# Mutating a minibinder against a CSN8/PSMD8/EIF3K domain-containing protein

The target is a CSN8/PSMD8/EIF3K domain-containing protein from Bilateria.

Target sequence: MVINNNIEKLAEDLEKQELEAPNGIPLPQIYAQLLAIYLYQNDLCNAKYLWKRIPVNVKSSNPELGNIWTVGQHMWKRDFPAIYKALNAVTWSDSVAEIMKILHGKAPCL

Starting binder sequence: SDDDDEDIELLQKLAEKARMQIFALDAAVDNGEDVDEDDLDKISQEFKEAYSILEEKYNNSSNKVINILYRSFRSYLLIFKFLIRILRQ

Predicted structure:
């Protein structure tokens, strides 16, 4: 999978897009991809801060963000059965599908 | 190389200072503390300057430690901007 070898470069690009976003709020897919990448990297502190900074109206308008965060909450608790269940319960959008697929493959090593 | 070692030491100090400033700002948010606007402006300028230094070193080196420090600082900058927004409300 091409994205595995370039995940750090994708994270860099997404972080720069957030930094440069008008009014500090990028398109919702930027948040979704970055949140998924932080989970893949097991960077739960950055994932939590990202979740905290996403505006409530963006969260309510984009339920996939909450679905990704649910996976993150289970990772925080180290509840491996719940992680797998949450990953399998959702048909992920094209913007995050590859990231969530590699996260699913990495879950036994978390 | 010795040049990379000097750069790494500088960047580590900048990153550590940034992390400590984020910790202090996060505590201020949690405690509902007012932070003086002049102090917020000074901290903001320090972050901007530090990020510029890290970006310069990152662009001029392929060293893995410099890359990690630059990436870490970018995350700190995002967190910092969020905390400042809360404190200024």
């Amino acid at each position: 999978m091409v994205i595995n070898n370039n995940i750090e470069k994708l994270a860099e690009d997404l972080e720069k897009q957030e930094l440069e976003a008008p009014n500090g709020i990028p398109l919702p897919q930027i948040y979704a991809q970055l949140l998924a990448i932080y989970l893949y990297q097991n960077d739960l502190c950055n994932a939590k801060y990202l979740w905290k900074r996403i505006p409530v109206n963006v969260k309510s308008s984009n339920p996939e963000l909450g679905n990704i965060w649910t996976v993150g909450q289970h990772m925080w608790k180290r509840d491996f059965p719940a992680i797998y269940k949450a990953l399998n319960a959702v048909t992920w959008s094209d913007s995050v599908a590859e990231i969530m697929k590699i996260l699913h493959g990495k879950a036994p090593c978390l | 190389s010795d040049d990379d070692d000097e750069d790494i030491e500088l960047l580590q100090k900048l990153a550590e200072k940034a992390r400590m400033q984020i910790f202090a700002l996060d505590a201020a948010v949690d405690n509902g503390e007012d932070v003086d606007e002049d102090d917020l402006d000074k901290i903001s300028q320090e972050f901007k300057e530090a990020y510029s230094i890290l970006e310069e070193k990152y662009n001029n080196s392929s060293n893995k430690v410099i890359n990690i420090l630059y990436r870490s600082f970018r995350s700190y900058l995002l967190i910092f901007k969020f905390l400042i927004r809360i404190l200024r409300q």

All structures and binding changes described here come from computational predictions for each variant, not from measurements.

## 1. Position 67

Q: What happens when the starting binder is mutated from N to R at position 67, in helix 3?

A: Predicted binding is essentially unchanged. Neither N67 nor R67 makes a consistent contact with the target, so the added length and positive charge apparently find no partner. The starting design remains the current lead.

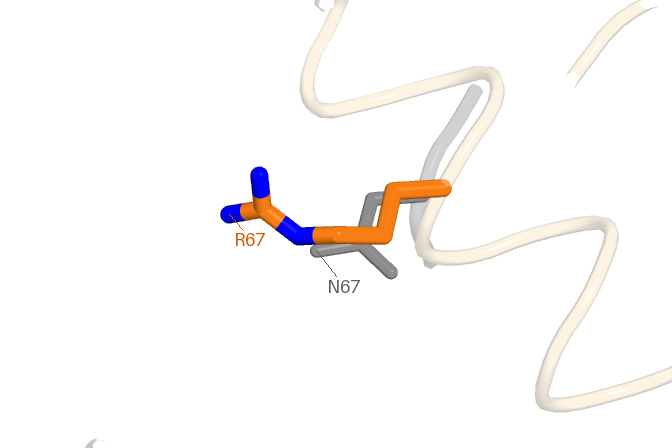
N to R at position 67, with the old side chain gray and the new one orange; target residues are blue in close-ups, but none is near enough to appear here. In every panel, a dashed line is a polar contact in that particular model; the text follows the consensus of the predictions, so the two can differ.

## 2. Position 74

Q: How does R to V at position 74, in binder helix 3, compare with the current lead?

A: This mutation is expected to enhance affinity. R74 lies against target E12, E15 and L19 and forms a salt bridge with E15, whereas the small, nonpolar V74 only rests against E15.

Meanwhile, binder R71 gains packing and a salt bridge with target E15, and binder Y58 settles against target E12. Removing the long side chain may let a neighbour take over the charge pairing. The mutant becomes the current lead.

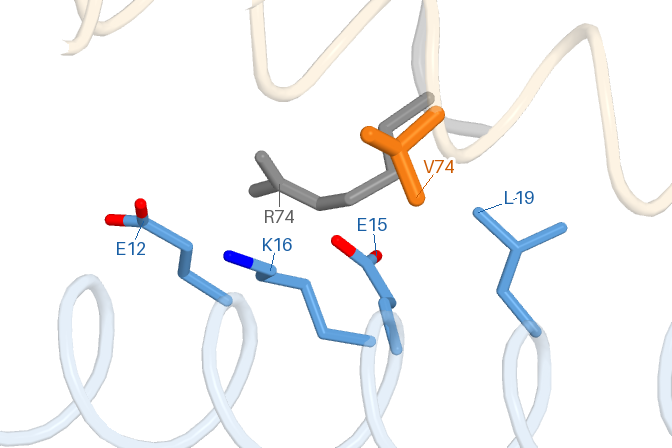
R to V at position 74, with target E12, E15, K16 and L19.

## 3. Position 77

Q: With V74 in place, what is the effect of L to G at position 77, in binder helix 3?

A: The mutant is predicted to bind far worse. L77 makes a hydrophobic contact with target L19, while the G77 binder cannot be placed reliably on the target. Glycine has no side chain to cover L19 and tends to destabilize helices, and either effect could contribute. The current lead keeps L77.

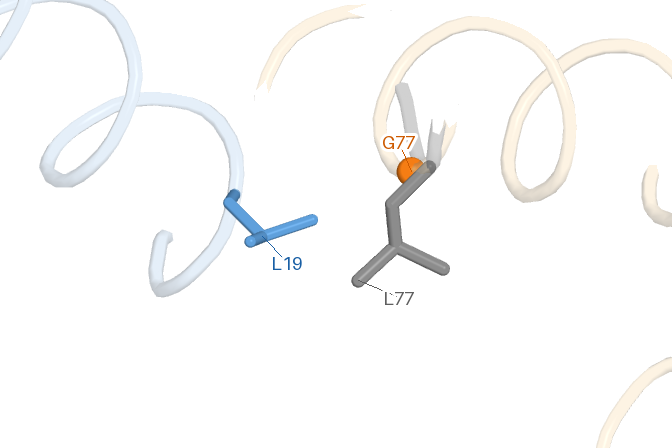
L to G at position 77, with target L19.

## 4. Position 82

Q: What does F to M at position 82, further along binder helix 3, do?

A: Predicted binding is reduced. Both side chains lie against target K52 and R53. Binder R85 gains a hydrogen bond to the backbone of target R53, but binder D26 loses its packing against target Y49. A flat ring may cover the long side chains of K52 and R53 better than flexible methionine does. F82 stays in the current lead.

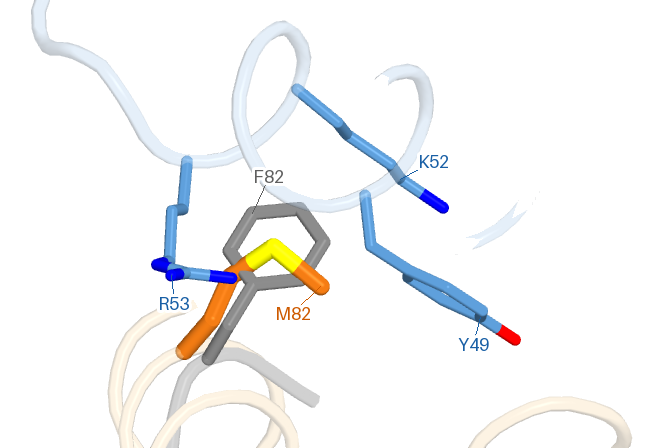
F to M at position 82, with target Y49, K52 and R53.

## 5. Position 75

Q: How does the binder fare with S to F at position 75, in helix 3?

A: The mutation is predicted to be deleterious. S75 hydrogen-bonds to target N46, and F75 replaces that bond with packing against target N46 and Y49.

Binder E55 gains a salt bridge with target K16, but binder R71 loses its salt bridge with target E8 and its packing against E15. Binder D26 also loses its packing against target Y49. The ring seems to make its contacts at the expense of existing ones, and it is not kept.

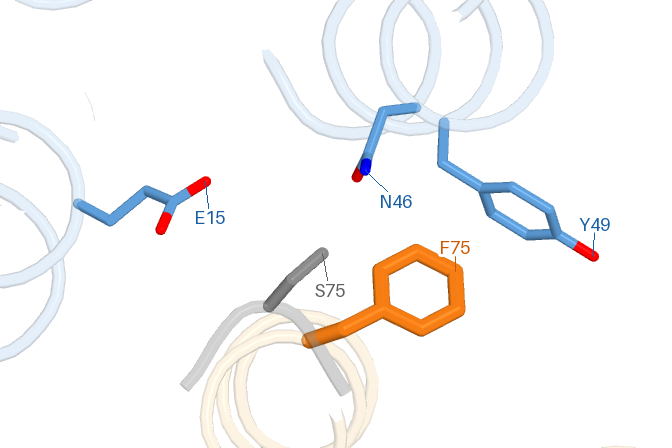
S to F at position 75, with target E15, N46 and Y49.

## 6. Position 78

Q: What follows from L to P at position 78, in binder helix 3?

A: This is expected to reduce affinity sharply. L78 nestles among target E15, E18, L19 and R53, and the mutant has no dependable modelled binding arrangement. Proline lacks leucine's reach and the backbone NH needed for helical hydrogen bonding, so it probably harms both the packing and the helix. The current lead keeps L78.

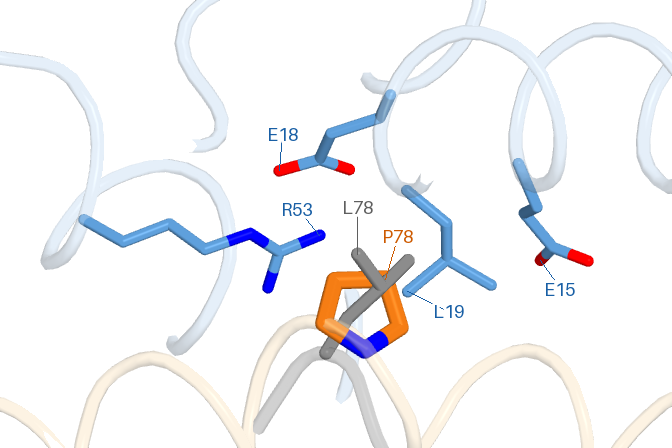
L to P at position 78, with target E15, E18, L19 and R53.

## 7. Position 82

Q: What is the outcome of F to W at position 82 of the binder?

A: Predicted binding is improved. W82 retains the contacts of F82 with target K52 and R53 and also reaches target Y49. Its broader ring system plausibly suits this patch, since aromatic faces pair well with both tyrosine and positively charged side chains.

The gain comes even though binder R71 loses packing against target E15 and a hydrogen bond to target Q41. The current lead now carries V74 and W82.

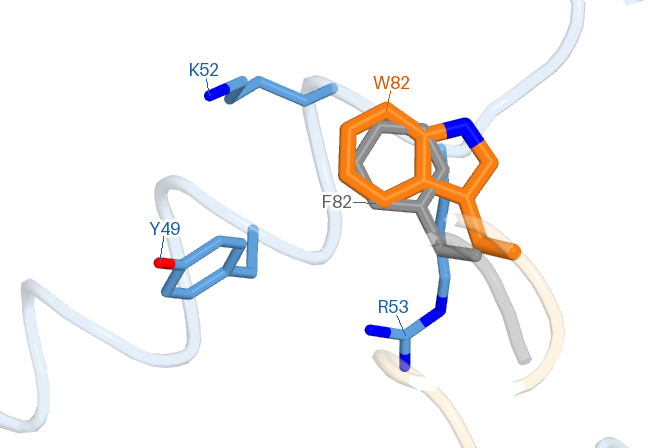
F to W at position 82, with target Y49, K52 and R53.

## 8. Position 81

Q: What happens with K to Q at position 81, in binder helix 3?

A: The mutation is predicted to be neutral. K81 leans on target L19, whereas Q81 only grazes it. This suggests that neither that contact nor the positive charge contributes much, perhaps because binder L77 and L78 also cover L19. The current lead keeps K81.

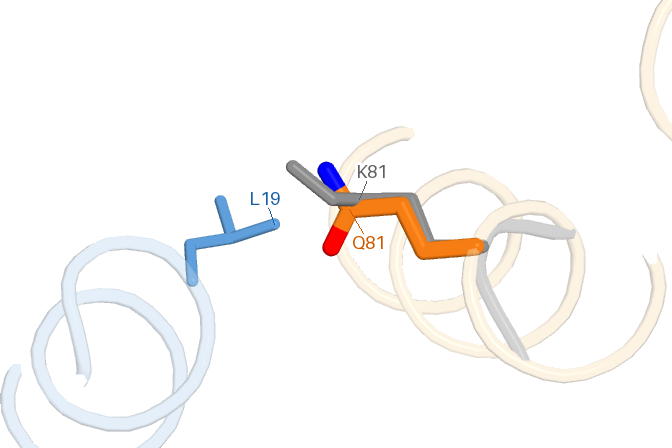
K to Q at position 81, with target L19.

## 9. Position 82

Q: How does the binder respond to W to Q at position 82?

A: Predicted binding is greatly reduced. W82 spans target Y49, K52 and R53, but the smaller, polar Q82 holds only R53. Together with the methionine and phenylalanine results, this points to a preference for a broad aromatic surface. W82 is retained.

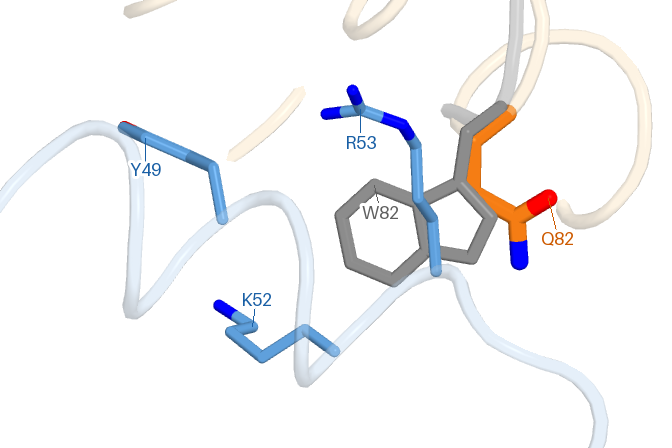
W to Q at position 82, with target Y49, K52 and R53.

## 10. Position 22

Q: What is the effect of I to F at position 22, in binder helix 1?

A: The mutant is predicted to bind much worse. I22 only brushes target Y49, while F22 packs against it, and binder K81 gains a hydrogen bond to the backbone of target L19. These added contacts do not explain the decline. The current lead keeps I22.

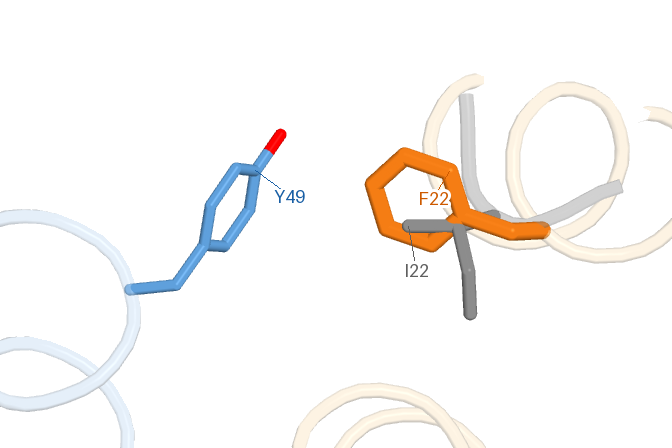
I to F at position 22, with target Y49.

## 11. Position 77

Q: What does L to H at position 77 of the binder do?

A: It is expected to reduce affinity. H77 still meets target L19, but binder D26 loses both its hydrogen bond and its packing with target Y49, and binder E55 comes near the similarly negative target E20.

New hydrogen bonds, from binder N67 to target E12 and from binder K81 to the backbone of target L19, apparently do not compensate. The polar ring may fit L19 less well than leucine and shift the binder. L77 stays.

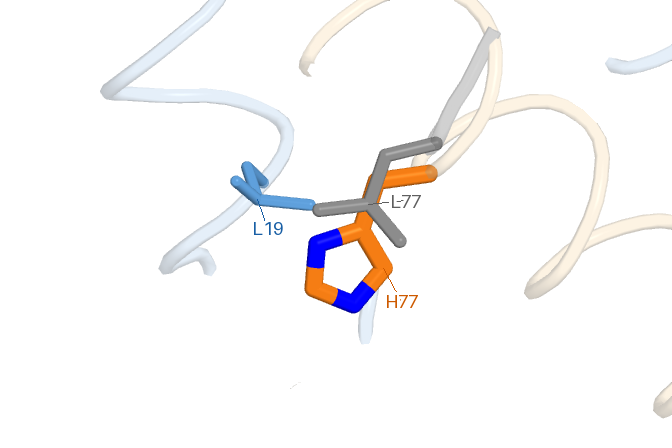
L to H at position 77, with target L19.

## 12. Position 77

Q: How does L to F at position 77 of the binder compare with the current lead?

A: Predicted binding is reduced. F77 keeps the contact with target L19, and binder Y51 and Y58 gain hydrogen bonds to target E20 and K9, respectively. As with histidine, however, binder D26 lets go of target Y49 and binder E55 approaches target E20.

Hydrophobicity alone therefore seems insufficient. With glycine and both rings falling short, the site appears to favor leucine's size and shape, and L77 is retained.

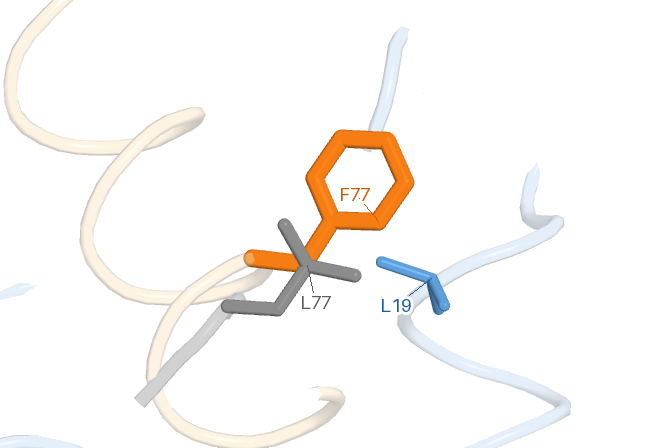
L to F at position 77, with target L19.

## 13. Position 26

Q: What follows from D to L at position 26, in binder helix 1?

A: Predicted binding is about the same. D26 both hydrogen-bonds to target Y49 and rests against it, while nonpolar L26 keeps only the packing. Binder K81 gains a hydrogen bond to the backbone of target L19. The bond to Y49 may be dispensable, or the new bond may offset its loss. The current lead keeps D26.

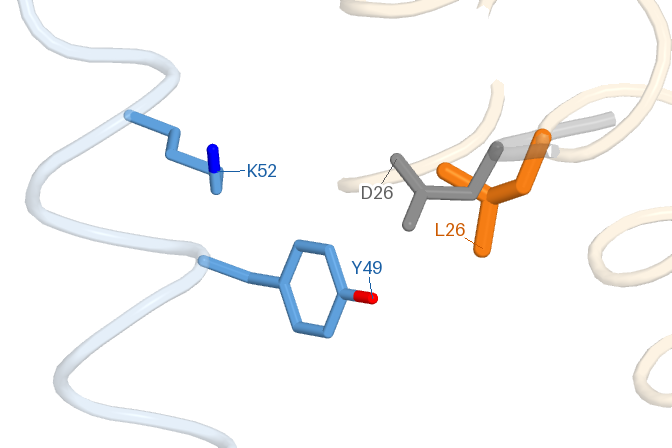
D to L at position 26, with target Y49 and K52.

## 14. Position 78

Q: What is the outcome of L to F at position 78 of the binder?

A: The mutation is predicted to be strongly deleterious. In the current lead, L78 fits against target E15, E18 and L19, but with F78 the binder's placement becomes uncertain. Phenylalanine is hydrophobic and tolerated in helices, so its bulk or shape is the likelier problem. Taken with the proline result, this suggests a closely fitted site, and L78 stays.

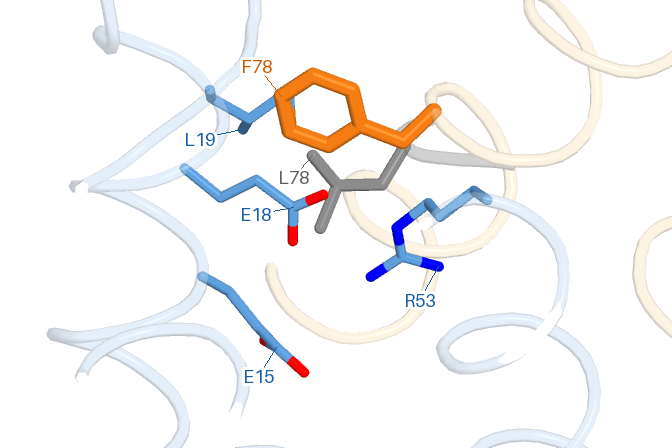
L to F at position 78, with target E15, E18, L19 and R53.

## 15. Position 58

Q: What happens with Y to K at position 58, in binder helix 2?

A: The mutant is predicted to bind better. Y58 hydrogen-bonds to target E12 and lies against it, whereas K58 forms a salt bridge with it. A flexible, positive side chain probably suits the acidic stretch formed by target E8, E12 and E15. K58 joins V74 and W82 in the current lead.

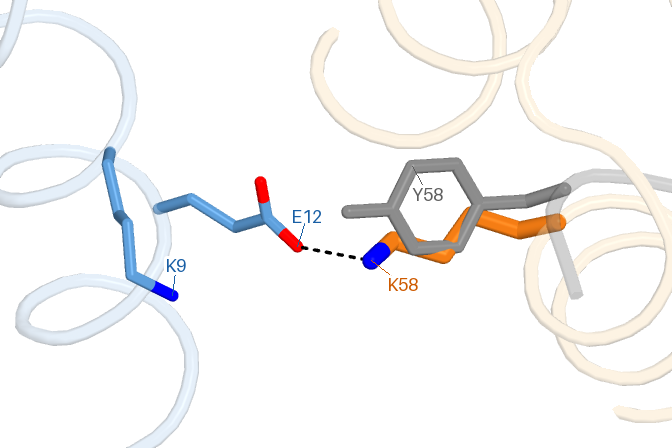
Y to K at position 58, with target K9 and E12.

## 16. Position 75

Q: Now that the binder carries K58, V74 and W82, what does S to F at position 75 do?

A: It is expected to reduce affinity. Here S75 makes only glancing contact with target E15, Y38 and N46, while F75 presses against target N46 and Y49. Binder R85 gains a hydrogen bond to the backbone of target R53, but binder D26 loses its hydrogen bond and packing with target Y49.

D26 loses packing in both F75 mutants, which suggests that the ring competes for space around Y49. S75 is retained.

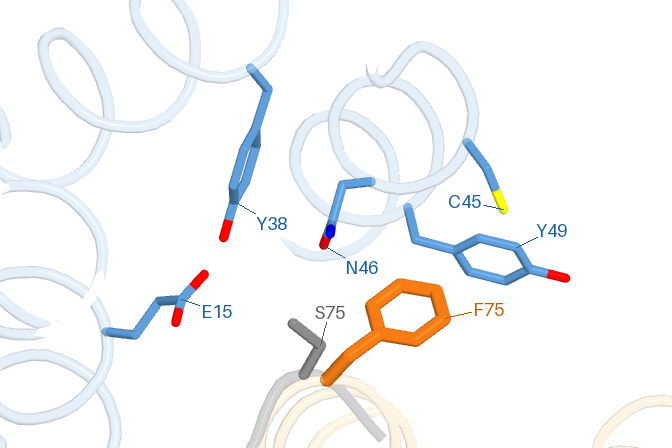
S to F at position 75, with target E15, Y38, C45, N46 and Y49.

## What the target wants from a binder

The best design combines R to V at position 74, F to W at position 82 and Y to K at position 58. It is predicted to bind far better than the starting design, and its interface is modelled with confidence.

Final binder sequence: SDDDDEDIELLQKLAEKARMQIFALDAAVDNGEDVDEDDLDKISQEFKEAYSILEEKKNNSSNKVINILYRSFVSYLLIFKWLIRILRQ

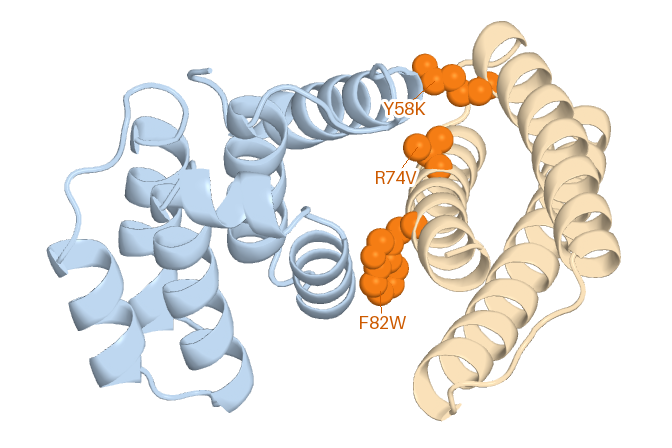
The final complex, with the target pale blue, the binder pale orange and the side chains that differ from the start shown as orange spheres.

The predictions favor an interface carried mainly by binder helix 3, with leucines at its centre. Binder L77 covers target L19, helped by Y51 from helix 2, while L78 fits among target E15, E18, L19 and R53. Beside them, a large aromatic residue is favored at position 82, where tryptophan spans target Y49, K52 and R53. Binder I79 and D26 also hold Y49.

Opposite the target's acidic stretch, the predictions favor well-placed positive charges: binder K58 pairs with target E12, and binder R71 with target E8 and E15. At nearby position 74, compact valine is preferred to another arginine. The mutations tried at binder positions 26, 67 and 81 make little predicted difference.

The predictions argue against glycine at binder position 77, proline at 78, and methionine or glutamine at 82. They also disfavor histidine at 77 and phenylalanine at 22, 75, 77 or 78, even where the ring adds contacts.